# Nanobody mutations against a PadR family transcriptional regulator

The target was a PadR family transcriptional regulator from Streptomycetaceae.

Target sequence: MDPSQLLKGVLDLAVLAVLREEDGYGYDVLRRLRKAGLDDVGDASVYGTLRRLYNAGLLTSYVVASDEGPNRKYYALNEPGRQRFRESTDTWNSFARTMSELVGETR

Starting nanobody, numbered sequentially along the chain: QVQLQESGGGLVQAGGSLRLSCAASGTTFSSDEIGWYRQAPGKEREFVATIDSDGDTNYADSVKGRFTISRDNAKNTVYLQMNSLKPEDTAVYYCAVWPFGRPTPEYWGQGTQVTVSS

Folding the sequences together gives this model.
Amino acid sequence: MDPSQLLKGVLDLAVLAVLREEDGYGYDVLRRLRKAGLDDVGDASVYGTLRRLYNAGLLTSYVVASDEGPNRKYYALNEPGRQRFRESTDTWNSFARTMSELVGETR
Amino acid sequence: QVQLQESGGGLVQAGGSLRLSCAASGTTFSSDEIGWYRQAPGKEREFVATIDSDGDTNYADSVKGRFTISRDNAKNTVYLQMNSLKPEDTAVYYCAVWPFGRPTPEYWGQGTQVTVSS
């Protein structure tokens, strides 16, 4: 299976997980996802996910001013976003247990 | 490959106006931050204006109220409307791109000359 196909199903959760750990701007979120091993994630996918989560009311944003270039827009989880992270984590853990029993046998 | 093409420079008298354009290709334009820098002879390149993917703008103090940056995502083009031009605005103007909000600009155009006569 192509790893990029798996990512499509969980990118929202991955972005929420990064932001739950620490606020971030778009490039910073991308860098942290890749450092965690999601090397196939692209700029446009992360940017689109951040905008979708923000428009859904799951993130807030704030601007850090710059005198030498563009201002930096940071994203942070709000309480609905933290709740969505908890719910999505529970859904993922349940799914992961089922898949592990179907494909992995370590006994 | 990312390519940036500036146009619209020229000679104009003080108090006049010019409109610069920067056409971009080879990038995901709608997610990029794009802006203008300028460099006068014997000086370091200085920030002029930026526009982010949401349309939010930032300007150097020396150009606020006189310059307006805008973008047309359908044409992959950024514009700099320069009004009330002064001789100190004389410089080569460069278009710059921050792909996906990278910390520093990654791509630069070749520049277009703006000369403001007194």
């Amino acid at each position: 299976m192509d790893p990029s196909q798996l990512l499509k199903g969980v990118l929202d959760l991955a972005v929420l997980a990064v932001l739950r750990e620490e606020d971030g701007y778009g490039y910073d979120v991308l860098r942290r996802l890749r450092k965690a091993g999601l090397d196939d994630v692209g700029d446009a996918s992360v940017y689109g996910t951040l905008r979708r989560l923000y428009n859904a009311g799951l993130l807030t944003s704030y601007v850090v001013a710059s005198d030498e270039g563009p201002n930096r827009k940071y994203y942070a989880l709000n309480e609905p976003g933290r709740q969505r992270f908890r719910e999505s984590t529970d859904t993922w853990n349940s799914f992961a247990r089922t898949m592990s029993e179907l494909v992995g046998e370590t006994r | 490959q990312v390519q940036l093409q500036e146009s619209g420079g020229g000679l104009v008298q003080a108090g006049g106006s010019l409109r610069l354009s920067c056409a971009a290709s080879g990038t995901t334009f709608s997610s990029d931050e794009i802006g203008w820098y300028r460099q006068a002879p014997g000086k370091e390149r200085e920030f002029v204006a930026t526009i982010d993917s949401d349309g939010d703008t930032n300007y150097a103090d020396s150009v606020k109220g006189r310059f307006t940056i805008s973008r047309d995502n359908a044409k992959n083009t950024v514009y700099l409307q320069m009004n009330s031009l002064k001789p100190e605005d004389t410089a080569v103007y460069y278009c710059a791109v921050w792909p996906f909000g990278r910390p520093t600009p990654e791509y630069w155009g070749q520049g277009t000359q703006v000369t403001v006569s007194s």

All structures and binding outcomes are computed predictions, and none was tested by experiment.

## 1. Asp52Glu/Trp98Arg

In the starting design, which served as the first template, Asp52 in CDR2 grazed target Lys73, and Trp98 in CDR3 lay against Pro70 of a target loop. The double mutant underperformed in silico and was not kept.

It could not be placed reliably on the target. Replacing an aromatic ring with a charged side chain may have removed a good partner for the nonpolar proline, although the two mutations were not separated.

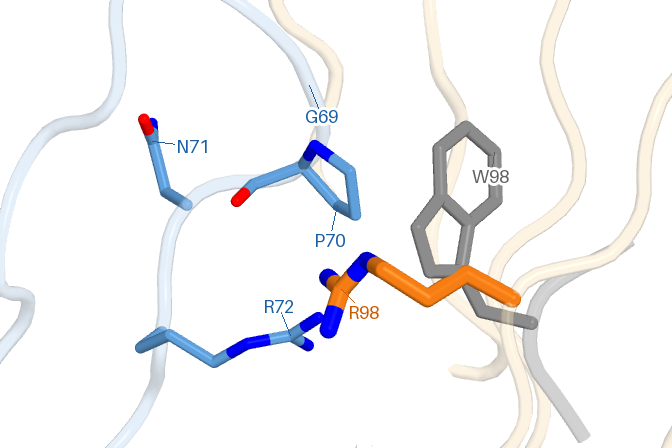
Trp98Arg overlaid on the earlier design's pose near target Gly69, Pro70, Asn71 and Arg72, with the old side chain in gray, the new one in orange and target residues in blue. Here and below, any dashes link polar atoms that lie close in one sampled model; some don't hold up in repeat predictions, and the text doesn't count them.

## 2. Phe100Leu

Phe100 in CDR3 occupied a helical patch of the target formed by Gly26, Leu30, Asp43, Val46 and Tyr47. Predicted affinity was higher with leucine, and this variant became the template.

Leu100 retained all of those contacts, added packing against target Tyr27 and formed a backbone-to-backbone hydrogen bond with it. The smaller, more flexible side chain probably still filled this largely nonpolar site while letting the main chain settle closer.

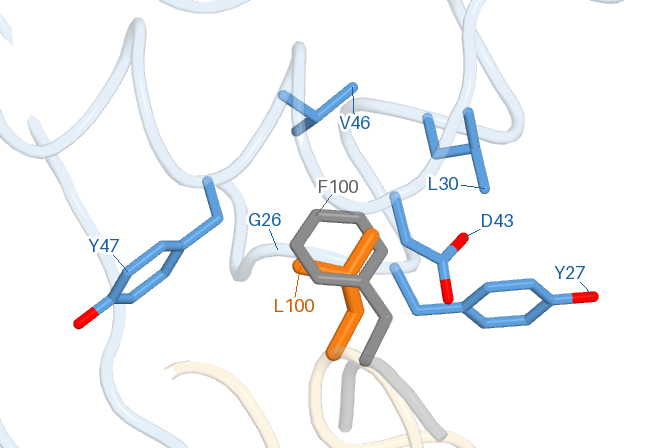
Phe100Leu among target Gly26, Tyr27, Leu30, Asp43, Val46 and Tyr47.

## 3. Ser31Gly/Pro99Ile

Ser31 in CDR1 rested on target Tyr47, while Pro99 in CDR3 made only marginal contact with target Asp43. The pair was computed to be favorable, and both mutations were carried forward.

The Gly31 backbone hydrogen-bonded to Tyr47, and the neighboring binder residue Ser30 took up packing against that tyrosine. Ile99 now packed against Asp43. Closer contact with this target helix may account for the gain, but neither mutation could be credited alone.

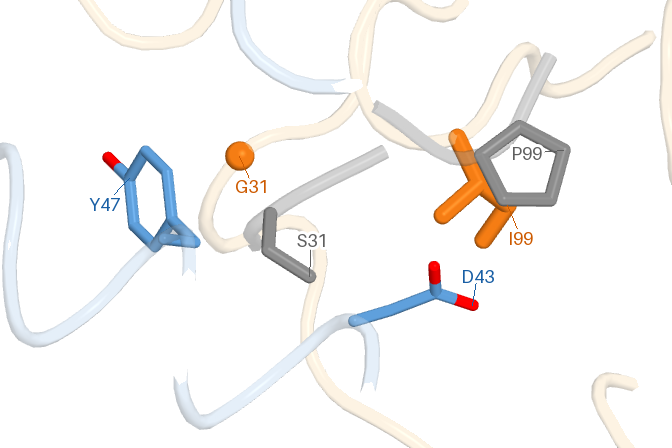
Ser31Gly/Pro99Ile beside target Asp43 and Tyr47.

## 4. Thr57His/Gly101Tyr

Thr57 in CDR2 brushed target Asn71, and Gly101 in CDR3 lightly touched target Tyr25 and Arg72. The variant was a poorer predicted binder than the template and was dropped.

His57 remained at the margin of Asn71. Tyr101 packed against target Arg72 and Lys73 and made a backbone hydrogen bond to Arg72, so the added contacts did not explain the decline. One possibility is that the CDR3 loop needed the conformational freedom of glycine.

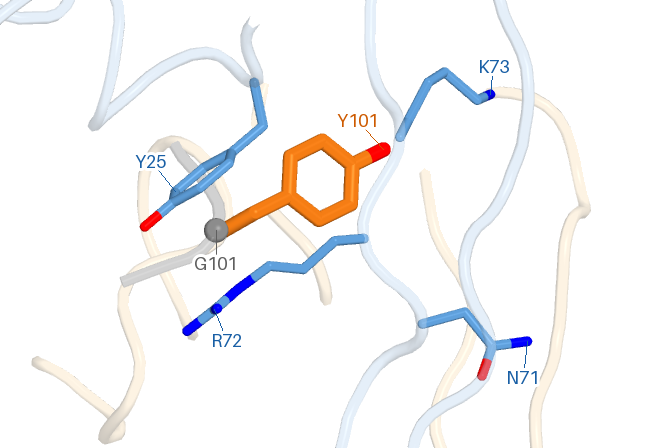
Gly101Tyr near target Tyr25, Asn71, Arg72 and Lys73.

## 5. Asp52Thr

In the current template, binder Asp52 formed a salt bridge with Lys73 on a target strand. Threonine was inferior by the score, so aspartate was retained.

Thr52 made no persistent contact with the target, and framework Tyr37 lost its hydrogen bond to the backbone of target Glu68. In this sequence background, nothing appeared to compensate for the lost interactions.

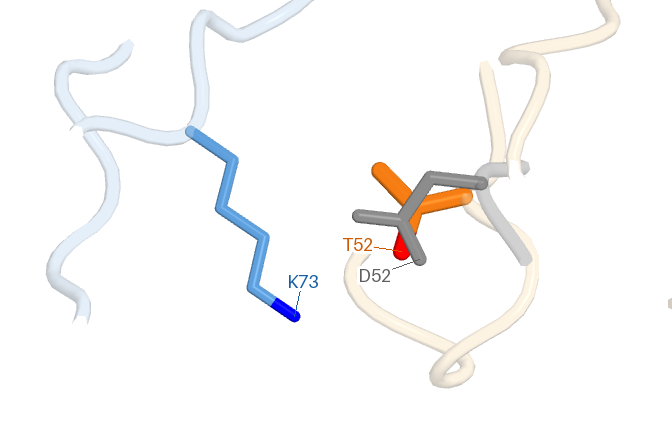
Asp52Thr near target Lys73.

## 6. Asn58Ser

Asn58 in CDR2 hydrogen-bonded to the backbones of target Ser66 and Gly69 and lay against Asn71, all in one loop. With serine, predicted affinity was lower, and the template stood.

Ser58 had no lasting contact with the target. Other interactions also disappeared: binder Ser30 with target Tyr47, binder Tyr37 with target Glu68, and binder Pro103 with target Tyr27. Serine was probably too short to replace the amide that bridged the loop, and the wider losses suggested that this bridge helped to position the whole nanobody.

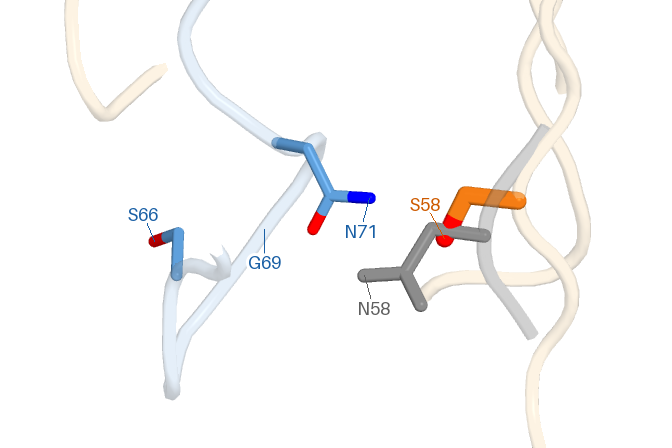
Asn58Ser beside target Ser66, Gly69 and Asn71.

## 7. Gly31Trp/Asp32Ala

Gly31 in CDR1 bonded through its backbone to target Tyr47, whereas its neighbor Asp32 had no stable target contact. This variant outperformed the template in silico and replaced it.

Trp31 spread across target Asp43, Ala44 and Tyr47, while binder Ser30 no longer packed against Tyr47. Ala32 stayed out of contact. The broad indole ring plausibly covered more of the helix surface, but removal of the charge at position 32 could also have contributed.

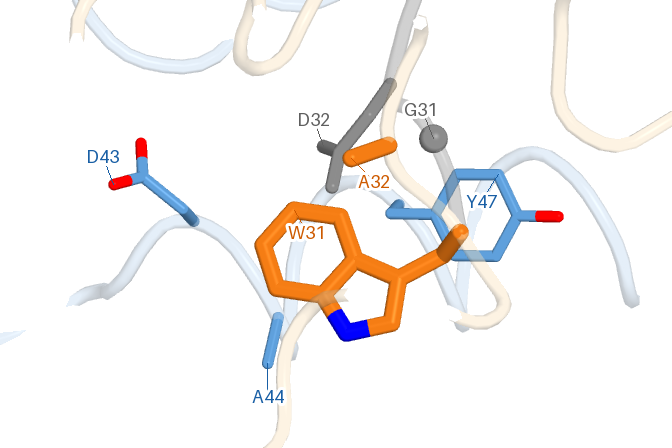
Gly31Trp/Asp32Ala near target Asp43, Ala44 and Tyr47.

## 8. Pro103Ile

Pro103 in CDR3 made only glancing contact with target Arg72. The mutation was computed to be unfavorable and was discarded.

Ile103 touched Arg72 just as lightly, so the contacts offered no explanation. Proline restricts the backbone and may have helped to hold CDR3 in shape.

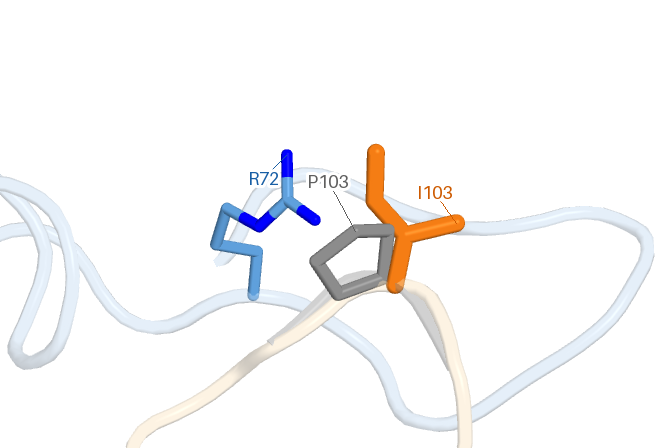
Pro103Ile near target Arg72.

## 9. Leu100Val/Gly101Val

Binder Leu100 filled the helical patch and shared a backbone hydrogen bond with target Tyr27, while the backbone of binder Gly101 bonded to target Arg72. The double mutant was far inferior by the score and was not adopted.

No dependable binding pose emerged. Valine is shorter than leucine and branches next to the backbone, so it may have underfilled the site at position 100, constrained the loop at position 101, or both.

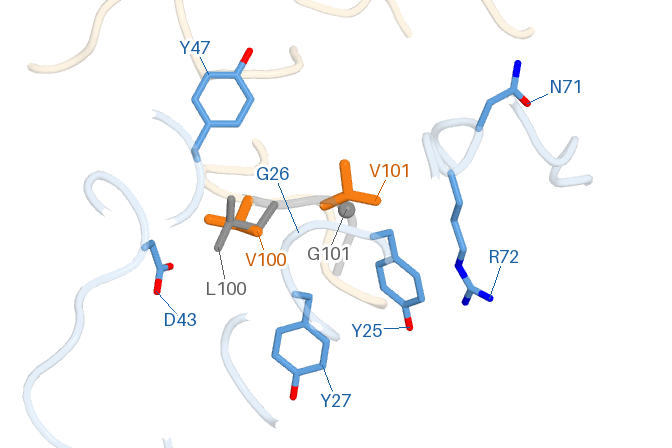
Leu100Val/Gly101Val near target Tyr25, Gly26, Tyr27, Asp43, Tyr47, Asn71 and Arg72.

## 10. Asp52Tyr/Arg102Lys

Asp52 in CDR2 was paired with target Lys73. Arg102 in CDR3 lay against target Tyr27 and formed a salt bridge with target Asp43. Predicted affinity was much lower for the variant, leaving the template unchanged.

Lys102 preserved both interactions of the arginine. Tyr52 gave up the salt bridge, packed against target Val63 and Lys73, and hydrogen-bonded to the backbone of target Asn71. Meanwhile, framework Tyr37 lost its bond to target Glu68, and framework Phe47 lost contact with Glu68 and Gly69. The bulky tyrosine may have pushed the target loop away from the framework, although a cost from the lysine could not be excluded.

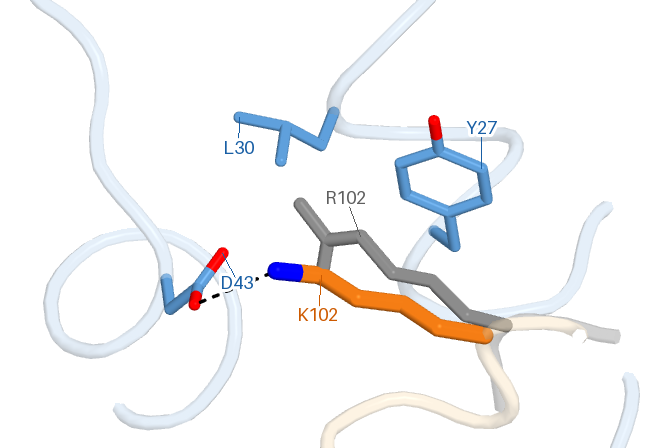
Arg102Lys beside target Tyr27, Leu30 and Asp43.

## 11. Ser53Gly/Leu100Ser

Ser53 in CDR2 hydrogen-bonded to target Tyr47, and Leu100 in CDR3 sat in the helical patch that included the same tyrosine. The pair underperformed by a wide margin in silico, and neither mutation was kept.

The prediction did not settle on a trustworthy complex. A small polar serine was probably a poor match for target Leu30 and Val46, and the loss of the hydroxyl at position 53 may have added to the penalty.

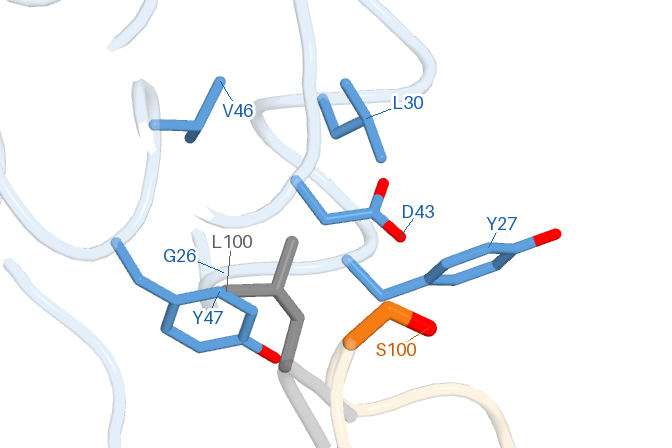
Leu100Ser among target Gly26, Tyr27, Leu30, Asp43, Val46 and Tyr47.

## 12. Asp52Thr

The mutation from step 5 was made again, now in the template carrying Trp31 and Ala32, where binder Asp52 still formed its salt bridge with target Lys73. The result was a better predicted binder and became the new template.

Thr52 only skimmed target Pro70 and Asn71, but the surrounding CDR2 contacts rearranged. Binder Thr50 gained a hydrogen bond to the backbone of target Gly69, and binder Asp56 exchanged its salt bridge with Lys73 for packing and a hydrogen bond with Asn71. The hydrogen bonds from binder Tyr37 to Glu68 and from binder Asn58 to Asn71 were lost.

The new contacts with the target loop may have provided the compensation missing in step 5. Since the two templates differed only at positions 31 and 32, the effect of threonine appeared to depend on CDR1.

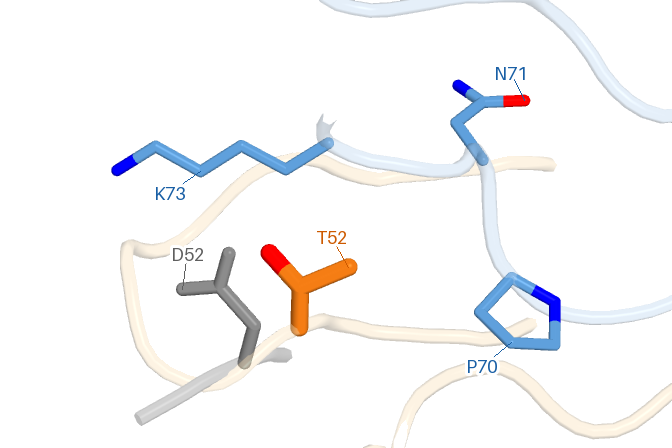
Asp52Thr near target Pro70, Asn71 and Lys73.

## 13. Leu100Gly

Binder Leu100 contacted target Gly26, Tyr27, Leu30, Asp43, Val46 and Tyr47. Glycine was computed to be strongly unfavorable, and leucine stayed.

Gly100 kept the backbone hydrogen bond with Tyr27 and made another to Tyr47, but the side-chain packing was gone. Binder Trp31 and Ile99 also lost contact with Asp43. This single mutation indicated that backbone bonds could not substitute for filling the patch, consistent with the paired mutations in steps 9 and 11.

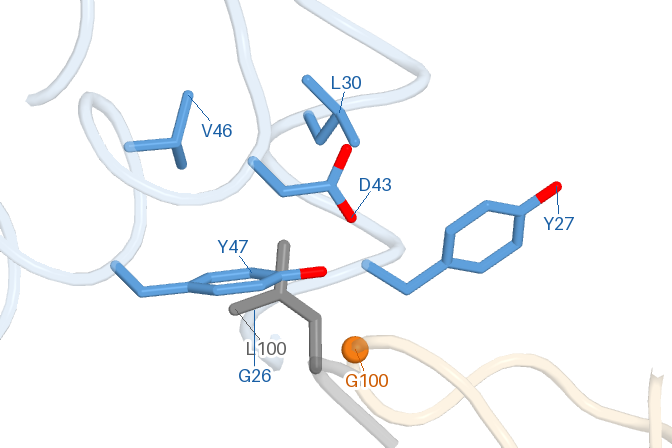
Leu100Gly among target Gly26, Tyr27, Leu30, Asp43, Val46 and Tyr47.

## 14. Trp98Phe

Trp98 in CDR3 covered Gly69 and Pro70 of the target loop. Predicted affinity was essentially unchanged with phenylalanine, and the template kept tryptophan.

Phe98 packed against Pro70 alone, while framework Tyr37 regained its hydrogen bond to the backbone of target Glu68. The smaller aromatic ring seemed sufficient to cover the proline, and the recovered bond may have offset the lost Gly69 contact.

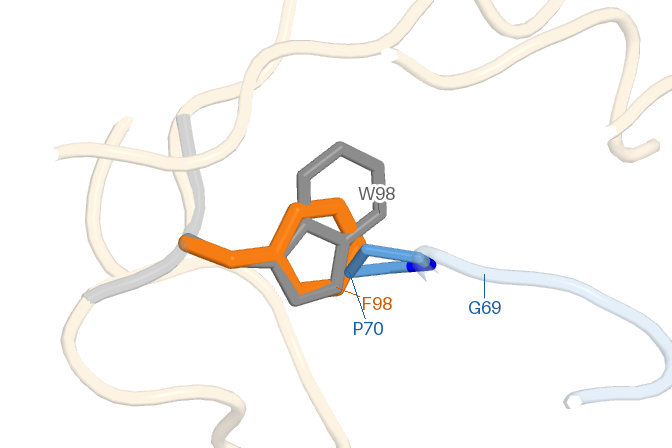
Trp98Phe beside target Gly69 and Pro70.

## 15. Gly101Arg

Binder Gly101 engaged target Arg72 through a backbone hydrogen bond. The arginine variant underperformed in silico and was set aside.

Arg101 kept that bond, packed against target Pro70 and Arg72, and hydrogen-bonded to the backbone of target Asn71, while binder Asp56 lost its packing on Asn71. A positive charge near Arg72 and Lys73 may have been costly. However, the variants carrying tyrosine or valine here also had lower predicted affinity, which suggested a more general preference for glycine.

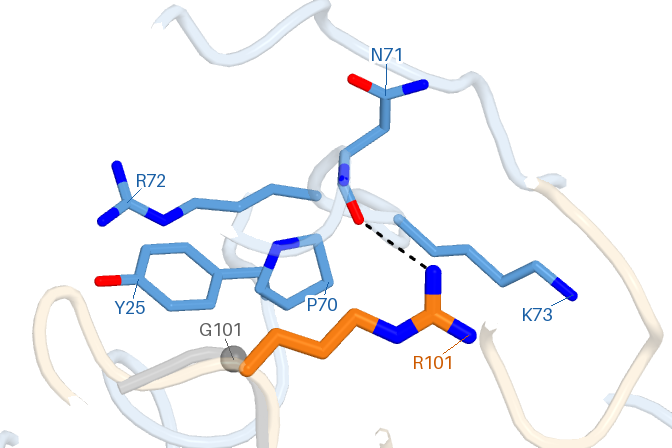
Gly101Arg near target Tyr25, Pro70, Asn71, Arg72 and Lys73.

## 16. Arg102Ile/Pro103Leu

In this template, both CDR3 residues rested on target Tyr27. Arg102 also formed a salt bridge with target Asp43, despite lying near the like charge of target Arg34. The double mutant was a much poorer predicted binder and was not retained.

Its position on the target could not be modelled with confidence. Isoleucine could not pair with Asp43, and leucine lacked the backbone constraint of proline. Either loss may have outweighed any relief of repulsion from Arg34.

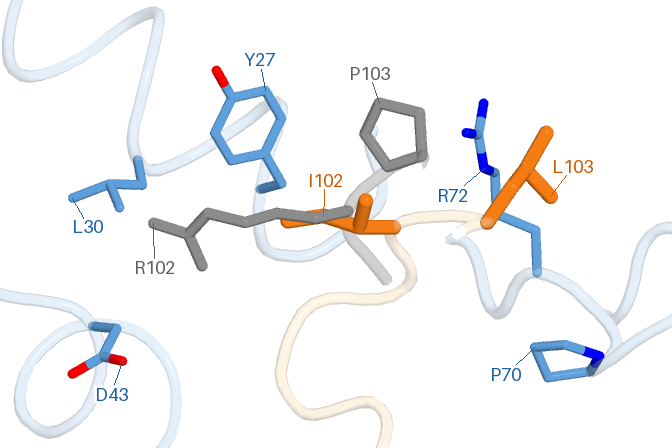
Arg102Ile/Pro103Leu near target Tyr27, Leu30, Asp43, Pro70 and Arg72.

## Final design and target preferences

The best design came from step 12 and carried Ser31Trp/Asp32Ala/Asp52Thr/Pro99Ile/Phe100Leu relative to the start. It was far superior to the starting nanobody by the score, and its interface was predicted with confidence.

Final sequence: QVQLQESGGGLVQAGGSLRLSCAASGTTFSWAEIGWYRQAPGKEREFVATITSDGDTNYADSVKGRFTISRDNAKNTVYLQMNSLKPEDTAVYYCAVWILGRPTPEYWGQGTQVTVSS

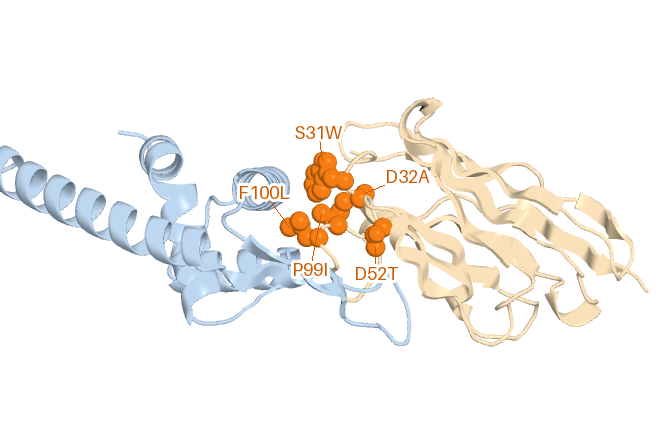
The whole final complex, with the target in pale blue, the binder in pale orange and the side chains that differ from the start as orange spheres.

On the target's helical patch, the predictions favored leucine at binder position 100, packed among target Tyr27, Leu30, Val46 and Tyr47 with its backbone bonded to Tyr27. Binder Trp31 and Ile99 extended the coverage around target Asp43, although each entered with a second mutation. The favored CDR3 continued with glycine at 101, arginine at 102 to pair with Asp43, and proline at 103.

Along the target loop from Ser66 to Asn71, the predictions favored asparagine at binder position 58 to bond with the backbone, and either tryptophan or phenylalanine at 98 against Pro70. Binder Phe47, Thr50 and Asp56 also held this loop, and Asp54 paired with target Lys73, but these positions were not varied. Threonine was preferred at 52 only once Trp31 and Ala32 were present.

The predictions argued against shrinking Leu100 or Asn58, adding a side chain at 101 or replacing Pro103. With less certainty, because these came only in pairs, they also disfavored tyrosine at 52, arginine at 98 and loss of the positive charge at 102.